# A nanobody against a sulfocyanin-like domain

The surface covered by this nanobody consisted of a loop near the target's N terminus and an extended stretch near its C terminus, which offered nonpolar side chains and exposed backbone. The target was a sulfocyanin-like C-terminal domain-containing protein from a Gemmatimonadota bacterium. All structures and binding effects here were predicted by computer, and none was measured in a laboratory.

Target sequence: MRRGGLNGALNFNGFRDGGLTLTVPVGWTVVMHFRNHDGMLPHSAEIIADTHPLPTGPVAPAFPRAFTLRLDQGLISEQTDDLRFIADKGGSYLIFCGVPGHGAAGMWVRFEVSGSVQKPSLAATPAGKP

Starting nanobody: EVQLQASGGGFVQPGGSLRLSCAASGYTYRPLLMGWFRQAPGKEREFVSAIFTFGPGYTYYADSVKGRFTISRDNSKNTVYLQMNSLRAEDTATYYCAPSYLYTEDNYKAGYDYWGQGTQVTVSS

Predicted complex (target, then binder):
Amino acid sequence: MRRGGLNGALNFNGFRDGGLTLTVPVGWTVVMHFRNHDGMLPHSAEIIADTHPLPTGPVAPAFPRAFTLRLDQGLISEQTDDLRFIADKGGSYLIFCGVPGHGAAGMWVRFEVSGSVQKPSLAATPAGKP
Amino acid sequence: EVQLQASGGGFVQPGGSLRLSCAASGYTYRPLLMGWFRQAPGKEREFVSAIFTFGPGYTYYADSVKGRFTISRDNSKNTVYLQMNSLRAEDTATYYCAPSYLYTEDNYKAGYDYWGQGTQVTVSS
Repeated sequence: MRRGGLNGALNFNGFRDGGLTLTVPVGWTVVMHFRNHDGMLPHSAEIIADTHPLPTGPVAPAFPRAFTLRLDQGLISEQTDDLRFIADKGGSYLIFCGVPGHGAAGMWVRFEVSGSVQKPSLAATPAGKP
Repeated sequence: EVQLQASGGGFVQPGGSLRLSCAASGYTYRPLLMGWFRQAPGKEREFVSAIFTFGPGYTYYADSVKGRFTISRDNSKNTVYLQMNSLRAEDTATYYCAPSYLYTEDNYKAGYDYWGQGTQVTVSS
């Protein structure tokens, strides 16, 4: 679903619709520092299972504590929070905005937990591939 | 097709300064990093500096330029800069910019596959 004039605000660091993949080794402690730099919309973040269809609002995170405060309502401009969790289950996940409608409108990127890598990586990937 | 335009080169005396610019367009995907490289005649192209295109904009520098060169970006202009201070004769080279779409700790100097025209920097008395 498209929100009029808002697709430029529905992204993580300018990436959306799976245009970025973060890969971490299984068993690593992950700390993600979240800051809402959007002057207009509230945003949040959580790690969720890579399932379809995409949720329309917040769901249980895939790892304990893998979400920001105000997951449903969002953090407003310049507010910060951390996600802190142990990536102890291999698989494909999403970094997903839990504010209703945002994730389904494309505010998500990919998060992979891999038993076959020794170091984390970032890759720019084609948008829209689940 | 990605288009990369490096500019701002010139002749300068030792100890002088220059500021290079790299304007980029035509991306299919947003790059993760923008990097500066240089090549002197008869030598291999070498890494100079890199910056992330997002977030706080973490930077990397070759040891030979740390403390003298500063990389920066202007997201509104899709442009990356290299401020070069305290220039030395050994900084004489053609300077190139390039995007990268993959990052690991071991690989921030590699993966730069698209090169534009370079800009010449000549440091001589």

Numbering runs sequentially along each chain, without an antibody scheme. At the start, the binder's CDR1 and CDR2 loops met target Asn13 and Phe15, while CDR1 and CDR3 lined the target stretch from Lys119 to Pro126. Each candidate mutated the current lead, initially this starting nanobody, and was compared with it.

## The flanking contacts of CDR1 and CDR2

Tyr29Asn, in CDR1, left predicted binding about the same and was not kept. The tyrosine had rested on target Pro126, whereas the asparagine touched Thr125 and hydrogen-bonded to the backbone of both residues. The polar gains may simply have offset the lost ring contact.

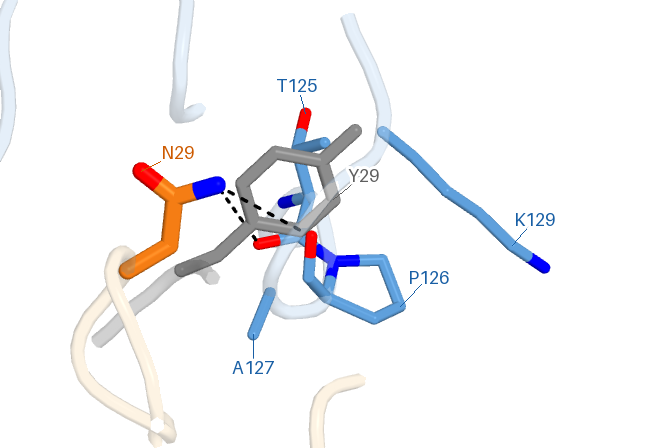
Tyr29Asn near target Thr125 and Pro126, with the old binder overlaid on the new pose, the old side chain gray, the new one orange and target residues blue. Each close-up shows one of several predicted models, with close polar atoms joined by dashes; the description keeps to bonds found in a majority of the models.

With Phe54Asn, in CDR2, computed binding went down. The phenylalanine had lain against target Asn13 and Phe15, and the variant could not be placed reliably. A small polar amide was probably a poor substitute for a ring beside another aromatic ring.

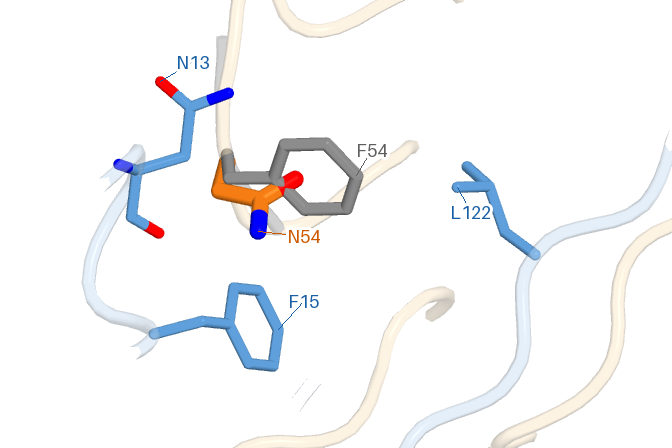
Phe54Asn overlaid on the earlier pose, beside target Asn13 and Phe15.

## Along the target strand and its neighboring loop

Leu32Ile/Tyr101Trp made predicted binding stronger and became the current lead. In CDR1, Ile32 traded target Phe15 for Leu20 while staying against Leu122, Ala123 and Ala124. In CDR3, Trp101 kept the tyrosine's contact and backbone hydrogen bond with target Ala124. A better nonpolar fit was plausible, but neither mutation could be credited separately.

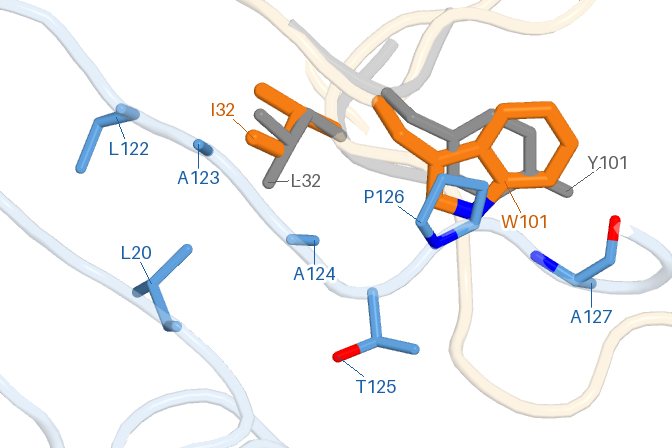
Leu32Ile/Tyr101Trp with target Leu20 and Leu122 through Ala127.

Computed binding fell sharply with Tyr103Ile, in CDR3. The tyrosine had leaned on target Leu122 and paired with it backbone to backbone; the variant had no dependable pose. Isoleucine has the same backbone groups, so the ring was probably needed to hold that pairing in place.

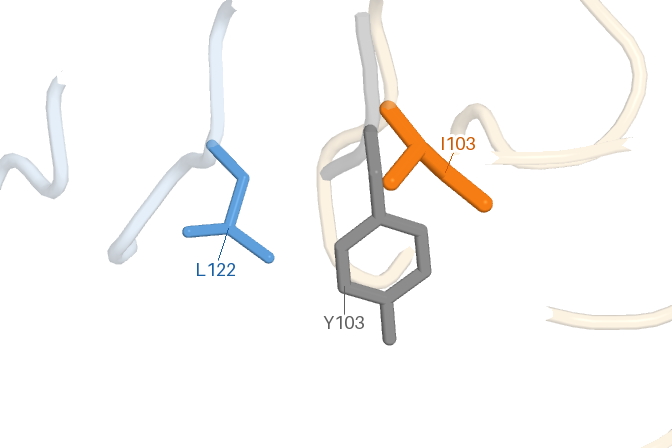
Tyr103Ile overlaid on the earlier pose, next to target Leu122.

Arg30Lys, in CDR1, made no appreciable difference to predicted binding and was set aside. Like arginine, lysine hydrogen-bonded to the backbone of target Asn13 and touched Phe15, although binder Leu102 lost contact with target Ala123. Arginine's guanidinium group thus seemed dispensable.

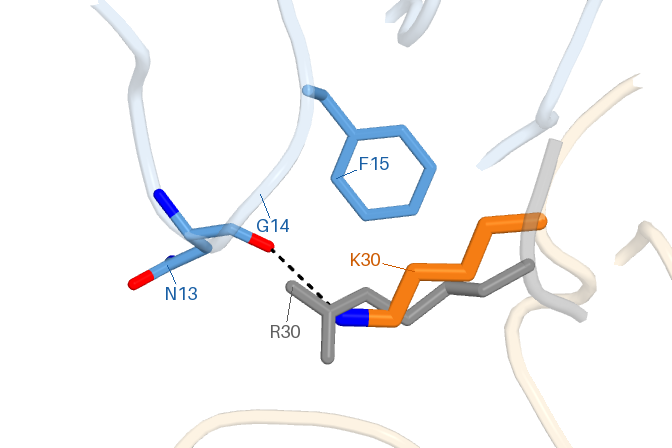
Arg30Lys beside target Asn13, Gly14 and Phe15.

Predicted binding was weaker for Ile32Leu/Trp101Tyr/Thr104Ser. Leu32 shifted from target Leu20 back to Phe15, and Tyr101 retained the pairing with Ala124. Where threonine had sat against target Ser121, the smaller Ser104 only grazed it and Pro120. The loss could have come from undoing the earlier pair, from removing threonine's methyl group, or both.

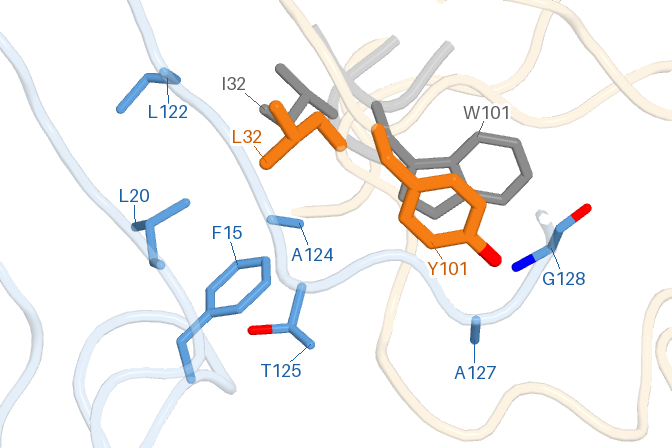
The Ile32Leu and Trp101Tyr mutations near target Phe15, Leu20, Leu122 and Ala124.

Gly26Phe/Ile32Met/Tyr103Leu sent computed binding far down, leaving no trustworthy pose. Gly26, in CDR1, had made no steady target contact, but Ile32 and Tyr103 had both met target Leu122. Losing the ring at 103 again was a likely cause, though the other mutations could have contributed.

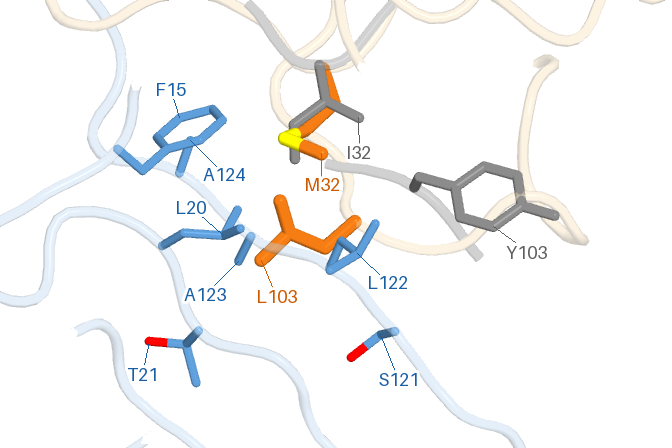
Ile32Met and Tyr103Leu overlaid on the earlier pose, near target Leu20 and Leu122.

## CDR1 between target Phe15 and Pro126

For Tyr27Trp/Tyr29Asn/Phe52Ser, predicted binding was weaker. Tyr29 lay against target Thr125 in the current lead; Asn29 hydrogen-bonded to that residue's backbone and touched Phe15. Neither residue at 27 held a steady contact, and Ser52, in CDR2, gave up a faint one with target Leu122. Binder Tyr114 reached target Pro126, but binder Ile32, Phe54 and Leu102 lost Ala124, Phe15 and Ala123, respectively, suggesting a looser fit overall.

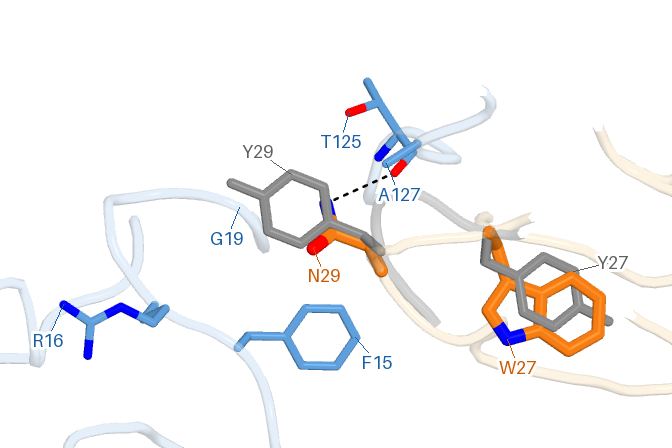
Tyr29Asn and Tyr27Trp near target Phe15, Gly19 and Thr125.

Tyr29Asn alone made predicted binding much stronger, and this candidate became the current lead. In place of tyrosine's contact with target Thr125, Asn29 nestled against Phe15, Pro126, Ala127 and Gly128. It hydrogen-bonded to the backbone of Gly19 and Thr125, and its own backbone paired with Pro126. Binder Val2, Tyr27 and Thr28 also engaged Pro126, the threonine through a backbone hydrogen bond, while Ile32 lost target Ala124.

The short amide apparently let CDR1 close around the target's tail. Since the same mutation had been neutral in the starting nanobody, its benefit seemed to depend on Ile32, Trp101 or both, and to be lost alongside Tyr27Trp/Phe52Ser.

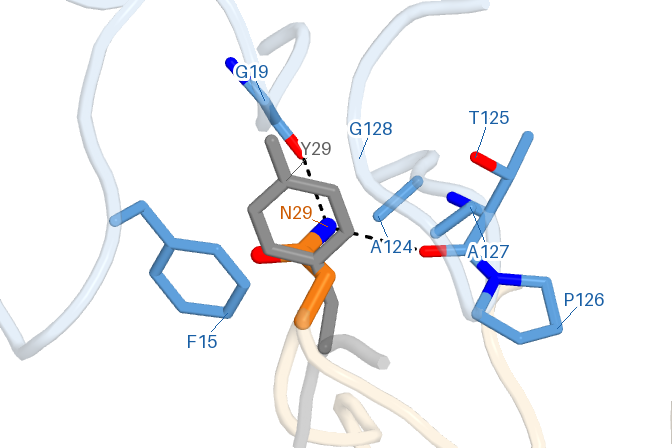
Tyr29Asn among target Phe15, Gly19 and Thr125 through Gly128.

Asn29Phe lowered computed binding steeply, and no reliable pose emerged. A phenyl ring could not reproduce the amide's hydrogen bonds to the target backbone, and it may have been too bulky for the site.

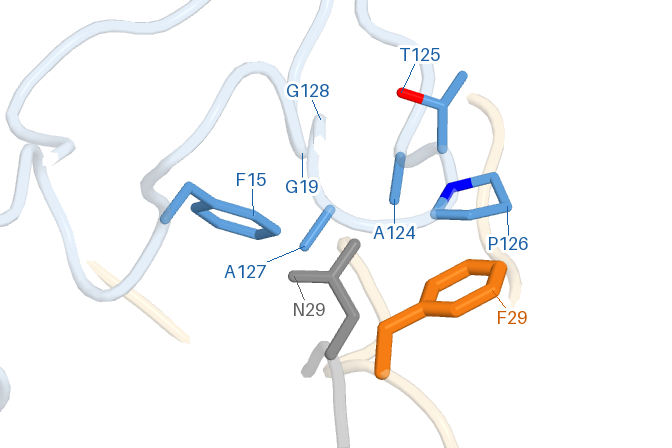
Asn29Phe with target Phe15, Gly19, Thr125 and Pro126.

Computed binding went up with Arg30His, which was carried forward. Histidine preserved arginine's hydrogen bond to the backbone of target Asn13 and its contacts with Gly14 and Phe15. The unchanged contacts did not explain the gain, although a compact ring might have settled there more easily than flexible arginine or lysine.

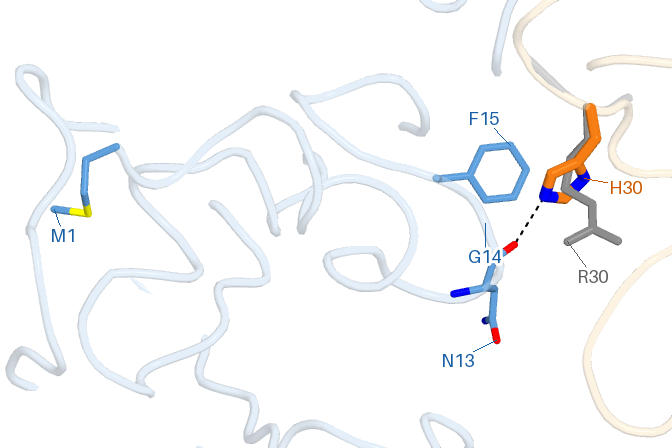
Arg30His against target Asn13, Gly14 and Phe15.

## CDR3 beside target Lys119 and Pro120

Glu105Leu made predicted binding much weaker. The glutamate had touched target Lys119 and Pro120 and formed a backbone hydrogen bond with the proline. The variant could not be positioned with confidence, leaving the cause uncertain.

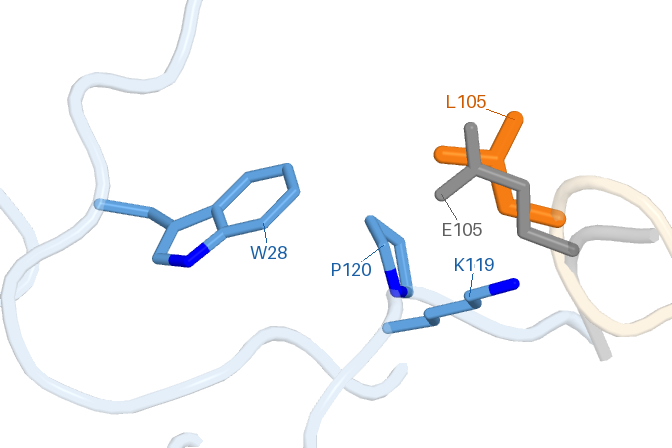
Glu105Leu near target Trp28, Lys119 and Pro120.

Computed binding held about level with Leu102Val/Ala110Gly, so the current lead stayed. Leu102 had only brushed target Leu122 and Ala123, valine brushed just Leu122, and position 110 had no steady contact either way. Both positions seemed peripheral, though binder Glu105 lost its contact and hydrogen bond with target Pro120.

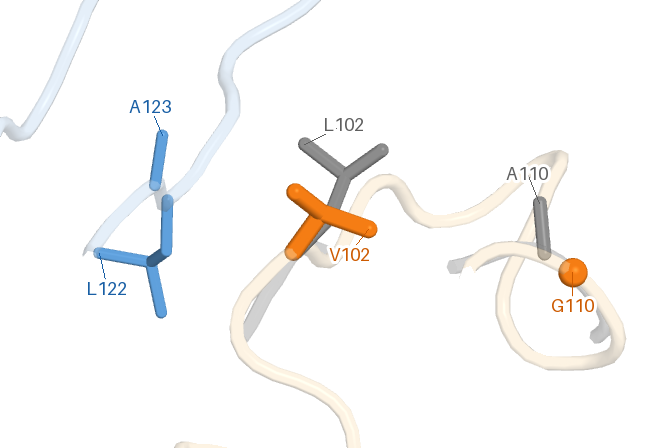
Leu102Val/Ala110Gly with target Leu122 and Ala123.

Tyr58Asp/Leu102Val/Glu105Leu gave stronger predicted binding and took over as the current lead. Position 58, in CDR2, made no steady target contact before or after, and Val102 skimmed target Leu122 and Ala123 as leucine had. Leu105 retained glutamate's contacts with target Lys119 and Pro120, backbone hydrogen bond included, and binder Thr104 gained contact with Lys119. Leucine can lie along the nonpolar parts of lysine and proline, but the contacts did not reveal why it was tolerated only with these accompanying mutations.

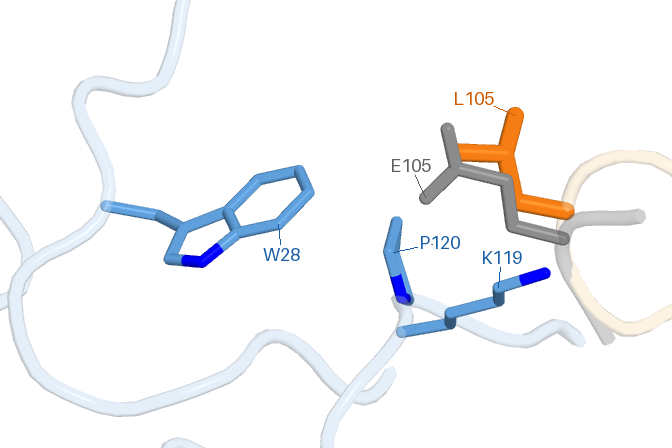
Glu105Leu beside target Trp28, Lys119 and Pro120.

## The nonpolar patch around target Leu122

With Ile32Tyr, computed binding dropped a long way, and the pose became unreliable. Isoleucine had fitted against target Leu20, Leu122 and Ala123, a nonpolar site that was probably too tight for a long ring tipped with a hydroxyl.

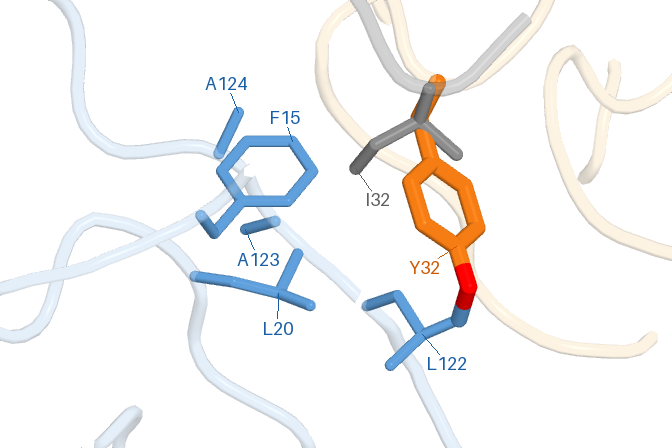
Ile32Tyr among target Phe15, Leu20, Leu122 and Ala123.

Tyr103Ile, tried in this newer background, again left predicted binding far weaker, with no dependable pose. The contacts gained elsewhere apparently could not replace the tyrosine's hold on target Leu122.

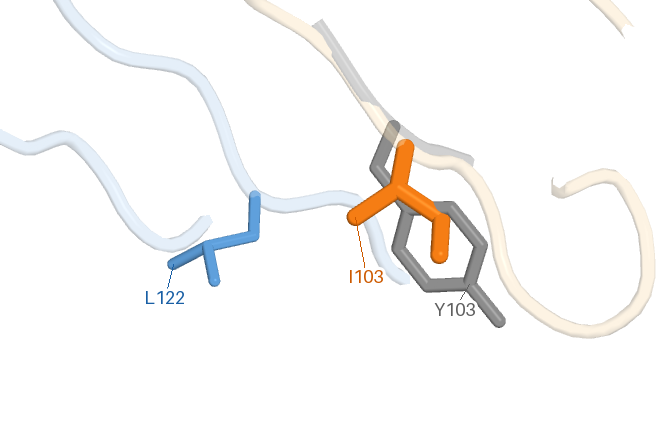
Tyr103Ile beside target Leu122.

Predicted binding was much weaker with Tyr27Asp/Ile32Leu. Asp27 gave up tyrosine's contact with target Pro126 and only grazed Ala127 and Gly128, while Leu32 exchanged target Leu20 for Phe15 and added Ala124. Binder Val2 and Thr28 also let go of Pro126, and Asn29 lost Phe15. CDR1's grip on the tail appeared to unravel, though neither mutation could be blamed alone.

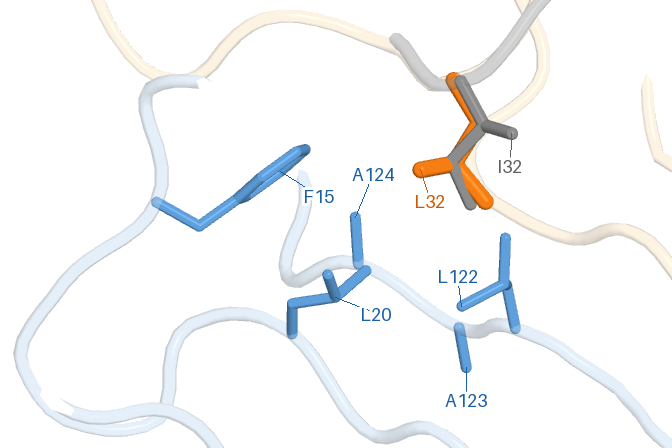
Ile32Leu near target Phe15, Leu20, Leu122 and Ala124.

## The complex as a whole

The best design carried Tyr29Asn/Arg30His/Leu32Ile/Tyr58Asp/Tyr101Trp/Leu102Val/Glu105Leu. Its predicted binding was much stronger than the starting nanobody's, and its interface was modelled with confidence.

Final nanobody: EVQLQASGGGFVQPGGSLRLSCAASGYTNHPILMGWFRQAPGKEREFVSAIFTFGPGDTYYADSVKGRFTISRDNSKNTVYLQMNSLRAEDTATYYCAPSWVYTLDNYKAGYDYWGQGTQVTVSS

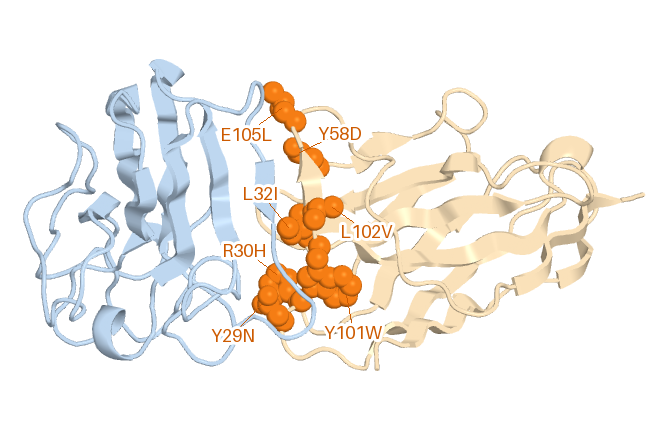
The final complex, with the target pale blue, the binder pale orange and side chains that differ from the start as orange spheres.

## What this target wants from a binder

The predictions favored a binder that followed the target's exposed backbone. Binder positions 105, 103 and 101 paired with target Pro120, Leu122 and Ala124, and positions 28 and 29 paired with Pro126.

Among binder side chains, they favored tyrosine at 103 against target Leu122, phenylalanine at 54 against Phe15, and histidine at 30 beside Asn13. Position 29 did best with asparagine, a small amide that reached the target backbone, in designs that also had the branched, nonpolar Ile32 and aromatic Trp101. Tyr27 against target Pro126 looked worth preserving, although it was never mutated alone.

The predictions argued against isoleucine or, less certainly, leucine at 103, a small polar residue at 54, and a bulky ring at 32 or in place of Asn29. Leucine at 105 was favored only together with Asp58 and Val102, so it, like Asn29, should be judged in the context of the whole design.